User: The target is a DUF7660 family protein from Alteromonadales: MNKPSVNSKSELLSLIKSLSSENPDSWENKTASDFVEALGAWLNDADGYYKNFNLAVGADTPSWQLFADAIQAARHYE
The starting antibody Fv is: VH: EVQLQQFGAELVKPGASVKISCKASGYTTTSLSMDWVKQSHGKSLEWIGDIFEAIFFEVYNQKFKGKATLTVDKSSSTAYMELRSLTSEDTAIYYCARLRKKRTYHWGQGTSVTVSS VL: DIVMTQSPSSLSVSAGEKVTMSCKSSQSLLDFSYNYIRLAWYQQKPGQPPKLLISGAKTRASGVPDRFTGSGSGTDFTLTISSVQAEDLAVYYCQNLYKFPYTFGAGTKLELK

The two are predicted to dock like this:
């Protein structure tokens, strides 16, 4: 699976614009409250994803990629 | 009603590959994520890995890196697992399972893979 | 990897008896941020996939009879069947859902005399 990289503010904003055009009814987390809860839950678990792949991105260090991953996960993370 | 559909049985020769499917239905969402679990006859369960399509991640149990490859086809709501370089140790039932809220699995019925000469 | 150790490996009891089985994890399964124990119990009958019995170490899944009770905290967990029925013949597994890999115990096989 080809993971797009997000390495700048402009790339993150482009991603957010794309996500904001999606129909929330297609998301597992359909309300703002559900989305925020899922964001926290994924961030709490995120080290499992990054350490297993030996990626340069870590869950404890802020980065554009971490932000991008978190908002994409929050749509569906359960 | 949400369902994970797996199909019956695969008989394969050593050294070959097999690709097994898990079709999700009854879900209202567009994302597809899936876990896979191996169970050898009369033995415990082994977690193989997870594919989280929404963030383009695949995570593998180290034991299954190089053995298993997880993919999804969003258009058909189908998850796949390919097992390669098959040996008799790969003979098992393989379940797909989708992790739901509160860390609960919804399980498929399993696909039996038999590796024999 | 988190190691999940179940004991005993098998039990043979009469219908109506109380059974208790143990699951121990090599590290805590308590998600401190959410105060939630990431431990599941499954029942597996021959020829069937695992069936969820207990989530969060203590919470019965929908449709699971009241005779099934999960308890414990941290690293020591117990599944109790208060009055064993004939249909409870199965293998019971616990699973770590705290972090990858999501490891399982070896199972406890319940047999009826």
């Amino acid at each position: 699976m080809n993971k797009p990289s997000v390495n700048s503010k402009s790339e993150l904003l482009s991603l957010i614009k794309s996500l904001s055009s999606e129909n929330p009814d297609s998301w597992e987390n359909k309300t703002a409250s559900d989305f925020v809860e899922a964001l926290g839950a994924w961030l709490n678990d995120a080290d499992g994803y990054y350490k297993n792949f030996n990626l340069a991105v870590g869950a404890d260090t802020p980065s554009w990629q971490l932000f991008a991953d978190a908002i994409q996960a929050a749509r569906h993370y359960e | 009603e949400v369902q994970l559909q797996q199909f019956g049985a695969e008989l394969v020769k050593p050294g070959a590959s097999v690709k097994i499917s898990c079709k999700a239905s009854g879900y209202t969402t567009t994302s597809l994520s899936m876990d896979w679990v191996k169970q050898s006859h009369g033995k415990s369960l082994e977690w193989i890995g997870d594919i989280f399509e929404a963030i383009f991640f695949e995570v593998y149990n180290q034991k299954f890196k190089g053995k298993a490859t997880l993919t999804v086809d969003k258009s058909s709501s189908t998850a796949y697992m390919e097992l390669r370089s098959l040996t008799s140790e790969d003979t098992a039932i393989y379940y797909c399972a989708r992790l739901r809220k509160k860390r609960t699995y919804h399980w498929g019925q399993g696909t039996s893979v038999t590796v024999s000469s | 990897d988190i190691v999940m150790t179940q004991s005993p490996s098998s039990l043979s009891v009469s219908a109506g008896e109380k059974v208790t089985m143990s699951c121990k994890s090599s590290q805590s399964l308590l998600d401190f941020s959410y105060n939630y124990i990431r431990l599941a119990w499954y029942q597996q009958k021959p020829g069937q996939p695992p069936k969820l019995l207990i989530s969060g170490a203590k919470t019965r899944a929908s449709g699971v009879p009241d005779r099934f009770t999960g308890s414990g905290s941290g690293t020591d967990f117990t599944l109790t069947i208060s009055s064993v029925q004939a249909e409870d013949l199965a293998v019971y597994y616990c699973q770590n859902l705290y972090k990858f890999p999501y490891t399982f115990g070896a199972g406890t096989k319940l047999e009826l005399k």
How does it sit?

Model: Numbering runs sequentially along each chain. Heavy-chain CDR2 covers the target's N-terminus and a largely hydrophobic helical surface including W42, Y49 and A73. Heavy-chain CDR1 and CDR3 approach target E28, while light-chain CDR1 meets target N44 and D45. All structures and binding changes here are computed predictions, not observations.

User: If this first parent acquires heavy-chain S31G and R98S, which way would binding move?

Model: Downward, most likely. Heavy-chain G31 only grazes target H76, where serine rests against it, and heavy-chain S98 loses arginine's salt bridge to target E28. Heavy-chain R100 and R103 also lose salt bridges. Either substitution could be responsible.

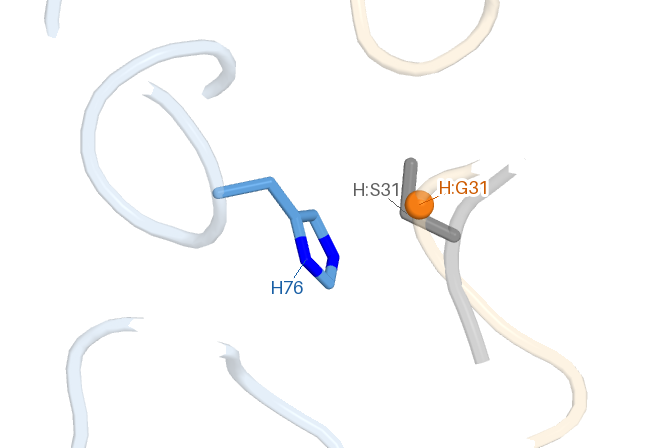
Heavy-chain S31G beside target H76, with the old side chain gray, the new one orange and target residues blue. Each close-up shows one of several predicted models, with close polar atoms joined by dashes; the discussion ignores those that don't recur across predictions.

User: Does heavy-chain S31N enhance binding?

Model: Yes, predicted binding improves, making this variant the parent. Asparagine keeps the contact with target H76 and adds a hydrogen bond to target E28, probably because its amide reaches farther than serine's hydroxyl.

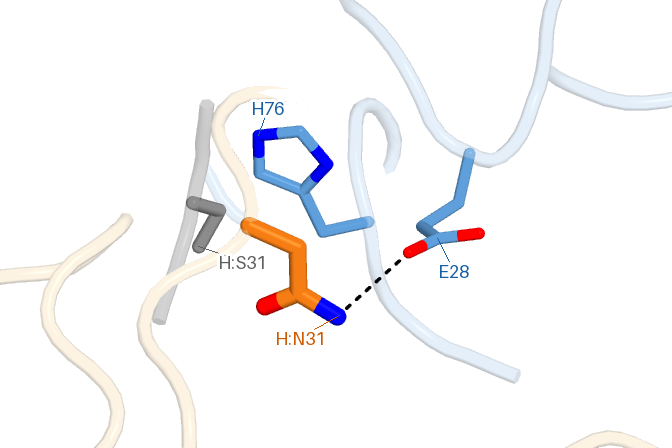
Heavy-chain S31N with target E28 and H76.

User: Is light-chain F100T expected to increase affinity?

Model: No, a decrease is expected. Phenylalanine lies against target G48 and Y49, whereas threonine makes no lasting contact. Glycine leaves a helix surface exposed, and threonine seems too short to cover it.

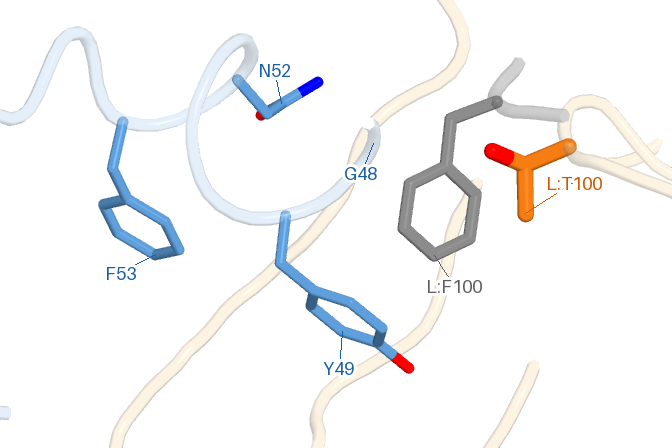
Light-chain F100T with target G48, Y49, N52 and F53.

User: Would heavy-chain F52Y strengthen the grip?

Model: No, the modelled grip weakens. The ring stays against target Y77 but leaves Y49 and A73, hydrogen-bonding to the target's H76 backbone instead. Heavy-chain T29 also loses contacts. The added hydroxyl may pull the ring from a better hydrophobic fit.

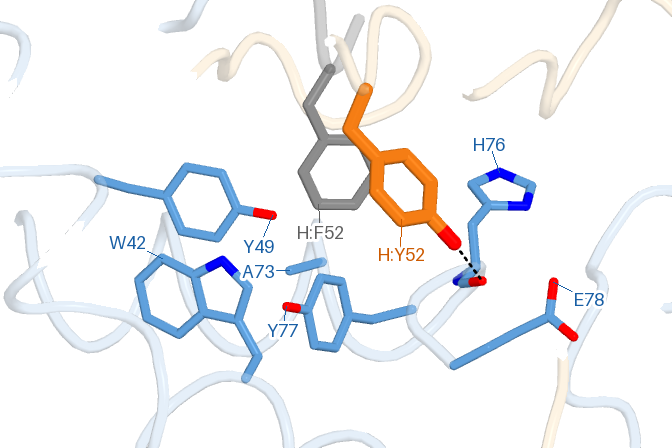
Heavy-chain F52Y with target Y49, A73, H76 and Y77.

User: Does the variant with heavy-chain F57I and light-chain Y36R bind less well than the parent?

Model: No, it is predicted to bind better, and both substitutions carry forward. Isoleucine keeps target K3 and Y49 while exchanging L55 for Y50 and F53. Arginine forms a salt bridge with target E37, where tyrosine has no stable contact, although light-chain R38 loses its bridge to target D45. The gain could come from either site.

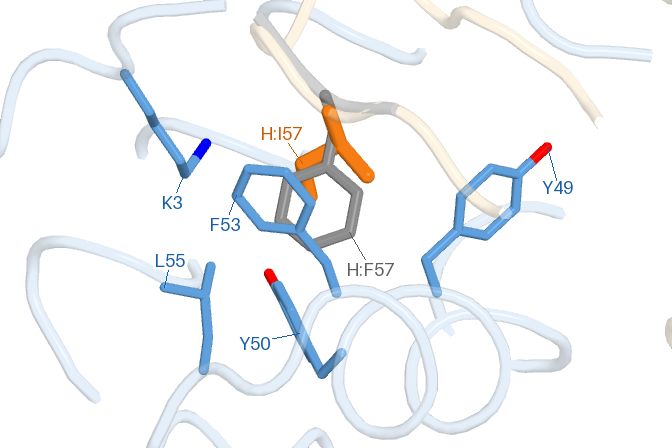
Heavy-chain F57I with target K3, Y49, Y50, F53 and L55.

User: Suppose the parent takes heavy-chain F52W and F56Y. Where does binding go?

Model: Sharply downward, most likely. Tryptophan, like tyrosine there, trades target Y49 and A73 for H76, and heavy-chain I55 loses much of its hold. Heavy-chain Y56 retains phenylalanine's contacts with target M1, K3 and P4. That casts suspicion on tryptophan's bulk, though this variant does not isolate it.

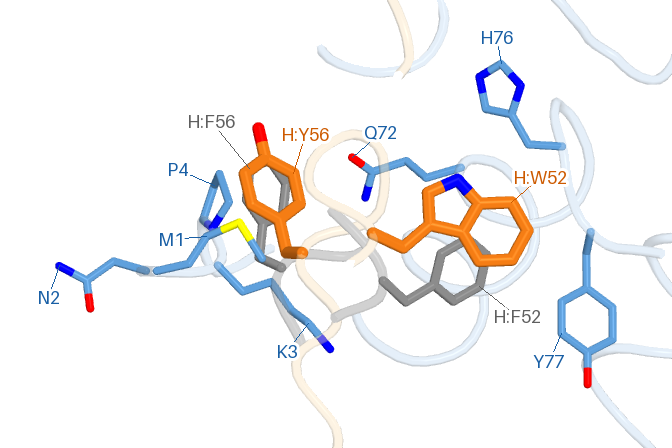
Heavy-chain F52W and F56Y with target M1, K3, P4, H76 and Y77.

User: Do heavy-chain D50R and I55T enhance binding?

Model: No, they reduce predicted binding. Arginine hydrogen-bonds to target Y49, which aspartate hardly reaches, and threonine preserves isoleucine's contacts with target K3, W42, D69, Q72 and A73. The contacts do not explain the decline, though the charge reversal or threonine's polarity might.

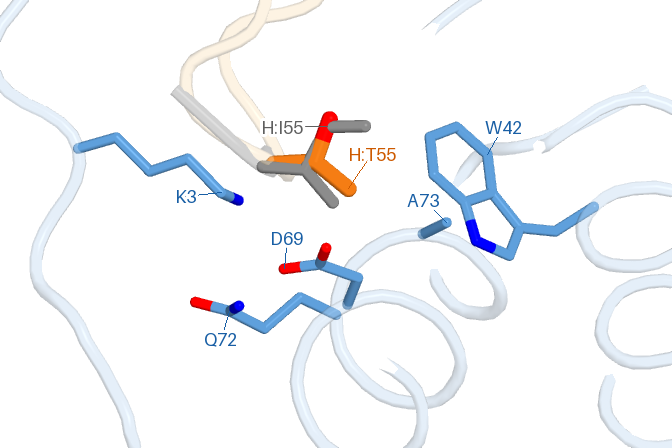
Heavy-chain I55T with target K3, W42, D69, Q72 and A73.

User: Should heavy-chain I57F with light-chain Y34H raise affinity?

Model: No, a large decrease is expected. Phenylalanine adds target W42 and L55 to isoleucine's contacts. Histidine touches target E37 and A41 but lacks tyrosine's hydrogen bonds to the target backbone at G40 and A41. The two effects cannot be separated.

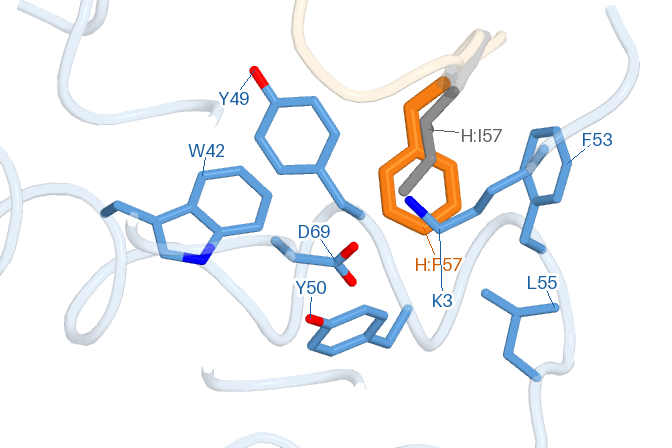
Heavy-chain I57F with target W42, Y49, Y50, F53 and L55.

User: Would heavy-chain I55M tighten the hold?

Model: No, the computed hold is far weaker. Methionine still meets target W42, D69, Q72 and A73, but the backbone hydrogen bond to target K3 disappears, and heavy-chain I57 loses target K3 and Y50. Isoleucine's branched shape may brace the loop in a way flexible methionine cannot.

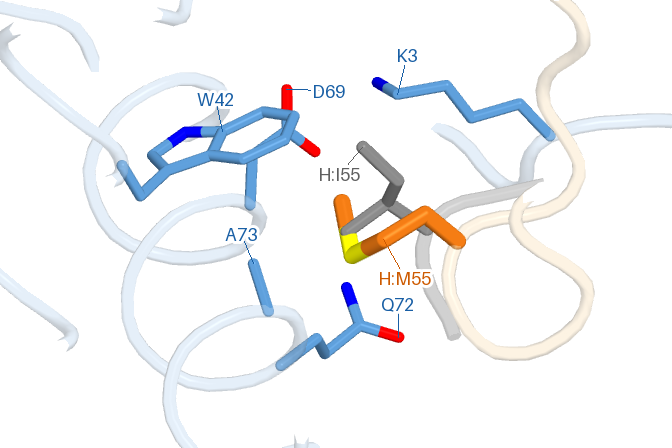
Heavy-chain I55M with target K3, W42, D69, Q72 and A73.

User: Does the variant with heavy-chain I57F and R100G bind less well than the parent?

Model: Yes, less well in the prediction. Phenylalanine keeps isoleucine's partners and adds target L55, while arginine and glycine alike only brush target E78. These contacts offer no clear cause.

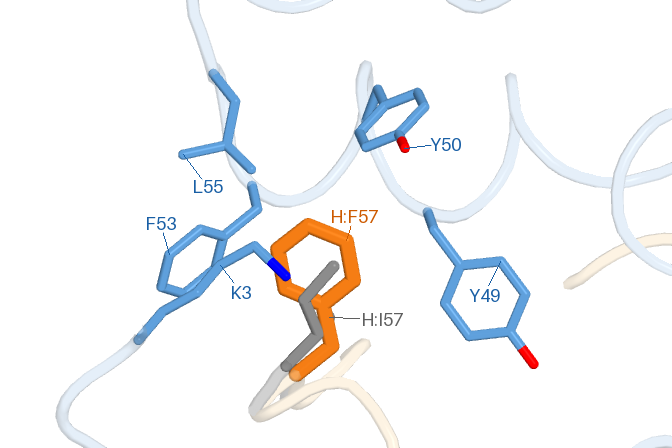
Heavy-chain I57F with target K3, Y49, Y50, F53 and L55.

User: If the parent acquires heavy-chain N31T, which way would binding move?

Model: Most likely down. Threonine retains target H76 but loses the hydrogen bond to target E28. Like serine, it appears too short to engage both.

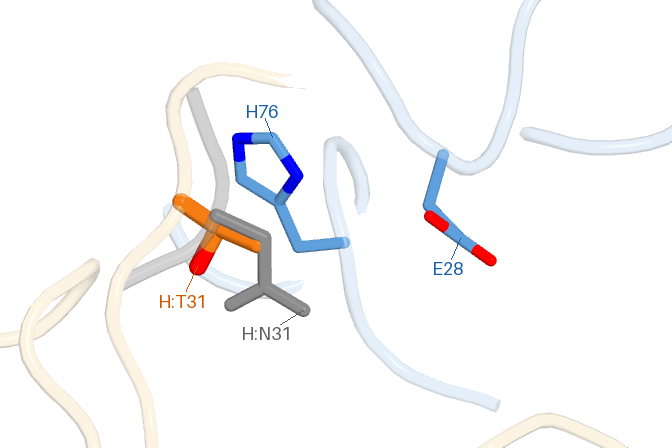
Heavy-chain N31T with target E28 and H76.

User: Does light-chain Y34R enhance binding?

Model: Yes, predicted binding rises, and this variant becomes the parent. Arginine gives up tyrosine's hydrogen bonds to the target backbone, stays against target A41 and forms a salt bridge with target D45. Pairing with that acid plausibly outweighs the losses, which include salt bridges from heavy-chain R103 and light-chain R36.

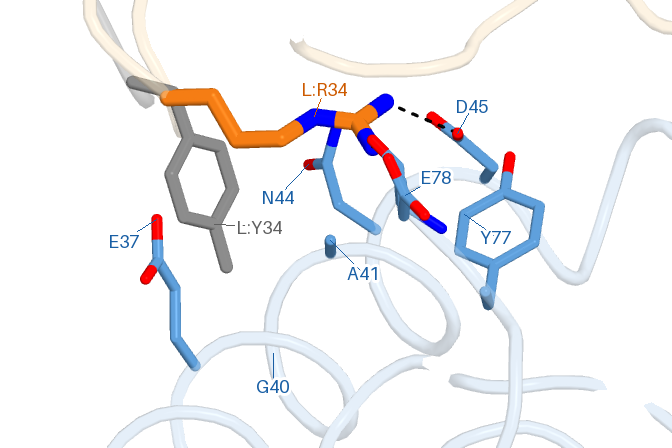
Light-chain Y34R with target G40, A41, N44 and D45.

User: Are heavy-chain I55Y and F56Q expected to increase affinity?

Model: No, a steep drop is expected. Tyrosine hydrogen-bonds to target D69 and Q72 but loses isoleucine's contacts with target K3, W42 and A73. Glutamine keeps only target M1, losing K3 and P4, and the antibody shifts position. Together they seem to disrupt the loop's hydrophobic fit.

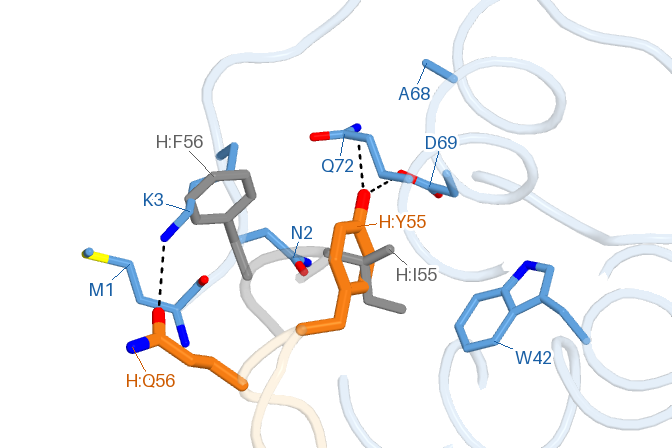
Heavy-chain I55Y and F56Q with target M1, K3, W42, D69 and Q72.

User: Would heavy-chain R100H and K101I strengthen the grip?

Model: No, modelled binding stays roughly level, so the parent stands. Histidine hydrogen-bonds to target E78, which arginine only skims. Isoleucine loses lysine's salt bridge to target E28, but heavy-chain R103 takes it over, perhaps compensating.

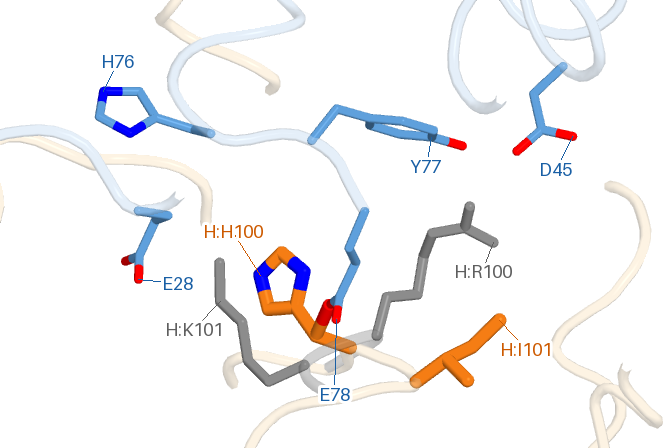
Heavy-chain R100H and K101I with target E28, Y77 and E78.

User: Does the variant with light-chain D31R and F100L bind less well than the parent?

Model: No, it is predicted to bind about as well, and the parent is kept. Arginine replaces a like-charge encounter with target D45 with a salt bridge, and also reaches target A41 and E78. Leucine keeps target Y49 but loses G48, and light-chain S33 releases target N44. Gains and losses may cancel.

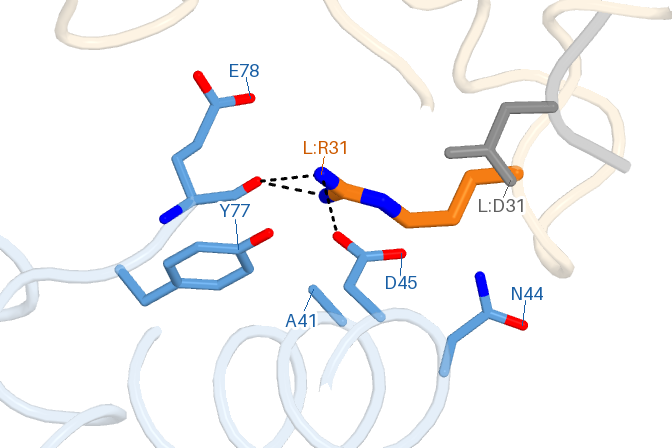
Light-chain D31R with target A41, N44, D45 and E78.

User: Which design comes out best?

Model: The one carrying heavy-chain S31N and F57I with light-chain Y34R and Y36R. It is predicted to bind far better than the start, with a confidently modelled interface.
Its sequence is: VH: EVQLQQFGAELVKPGASVKISCKASGYTTTNLSMDWVKQSHGKSLEWIGDIFEAIFIEVYNQKFKGKATLTVDKSSSTAYMELRSLTSEDTAIYYCARLRKKRTYHWGQGTSVTVSS VL: DIVMTQSPSSLSVSAGEKVTMSCKSSQSLLDFSRNRIRLAWYQQKPGQPPKLLISGAKTRASGVPDRFTGSGSGTDFTLTISSVQAEDLAVYYCQNLYKFPYTFGAGTKLELK

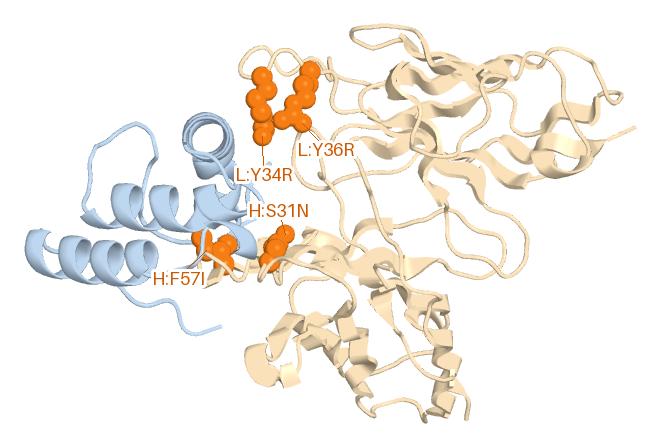
The final complex, with the target pale blue, the binder pale orange and side chains that differ from the start as orange spheres.

User: What does this target want from a binder?

Model: The predictions favor a closely fitted hydrophobic center: heavy-chain F52 against target Y49 and A73, branched heavy-chain I55 against target W42 with its backbone bonded to target K3, and light-chain F100 over target G48 and Y49. Around it, they favor partners for the target's acids: an amide at heavy-chain 31 for E28 and arginine at light-chain 34 for D45. Heavy-chain I57 and light-chain R36 are supported as a pair.

They disfavor larger rings at heavy-chain 52, methionine at heavy-chain 55, and short side chains at heavy-chain 31 or light-chain 100. They also argue against gaining hydrogen bonds at the expense of the central hydrophobic contacts.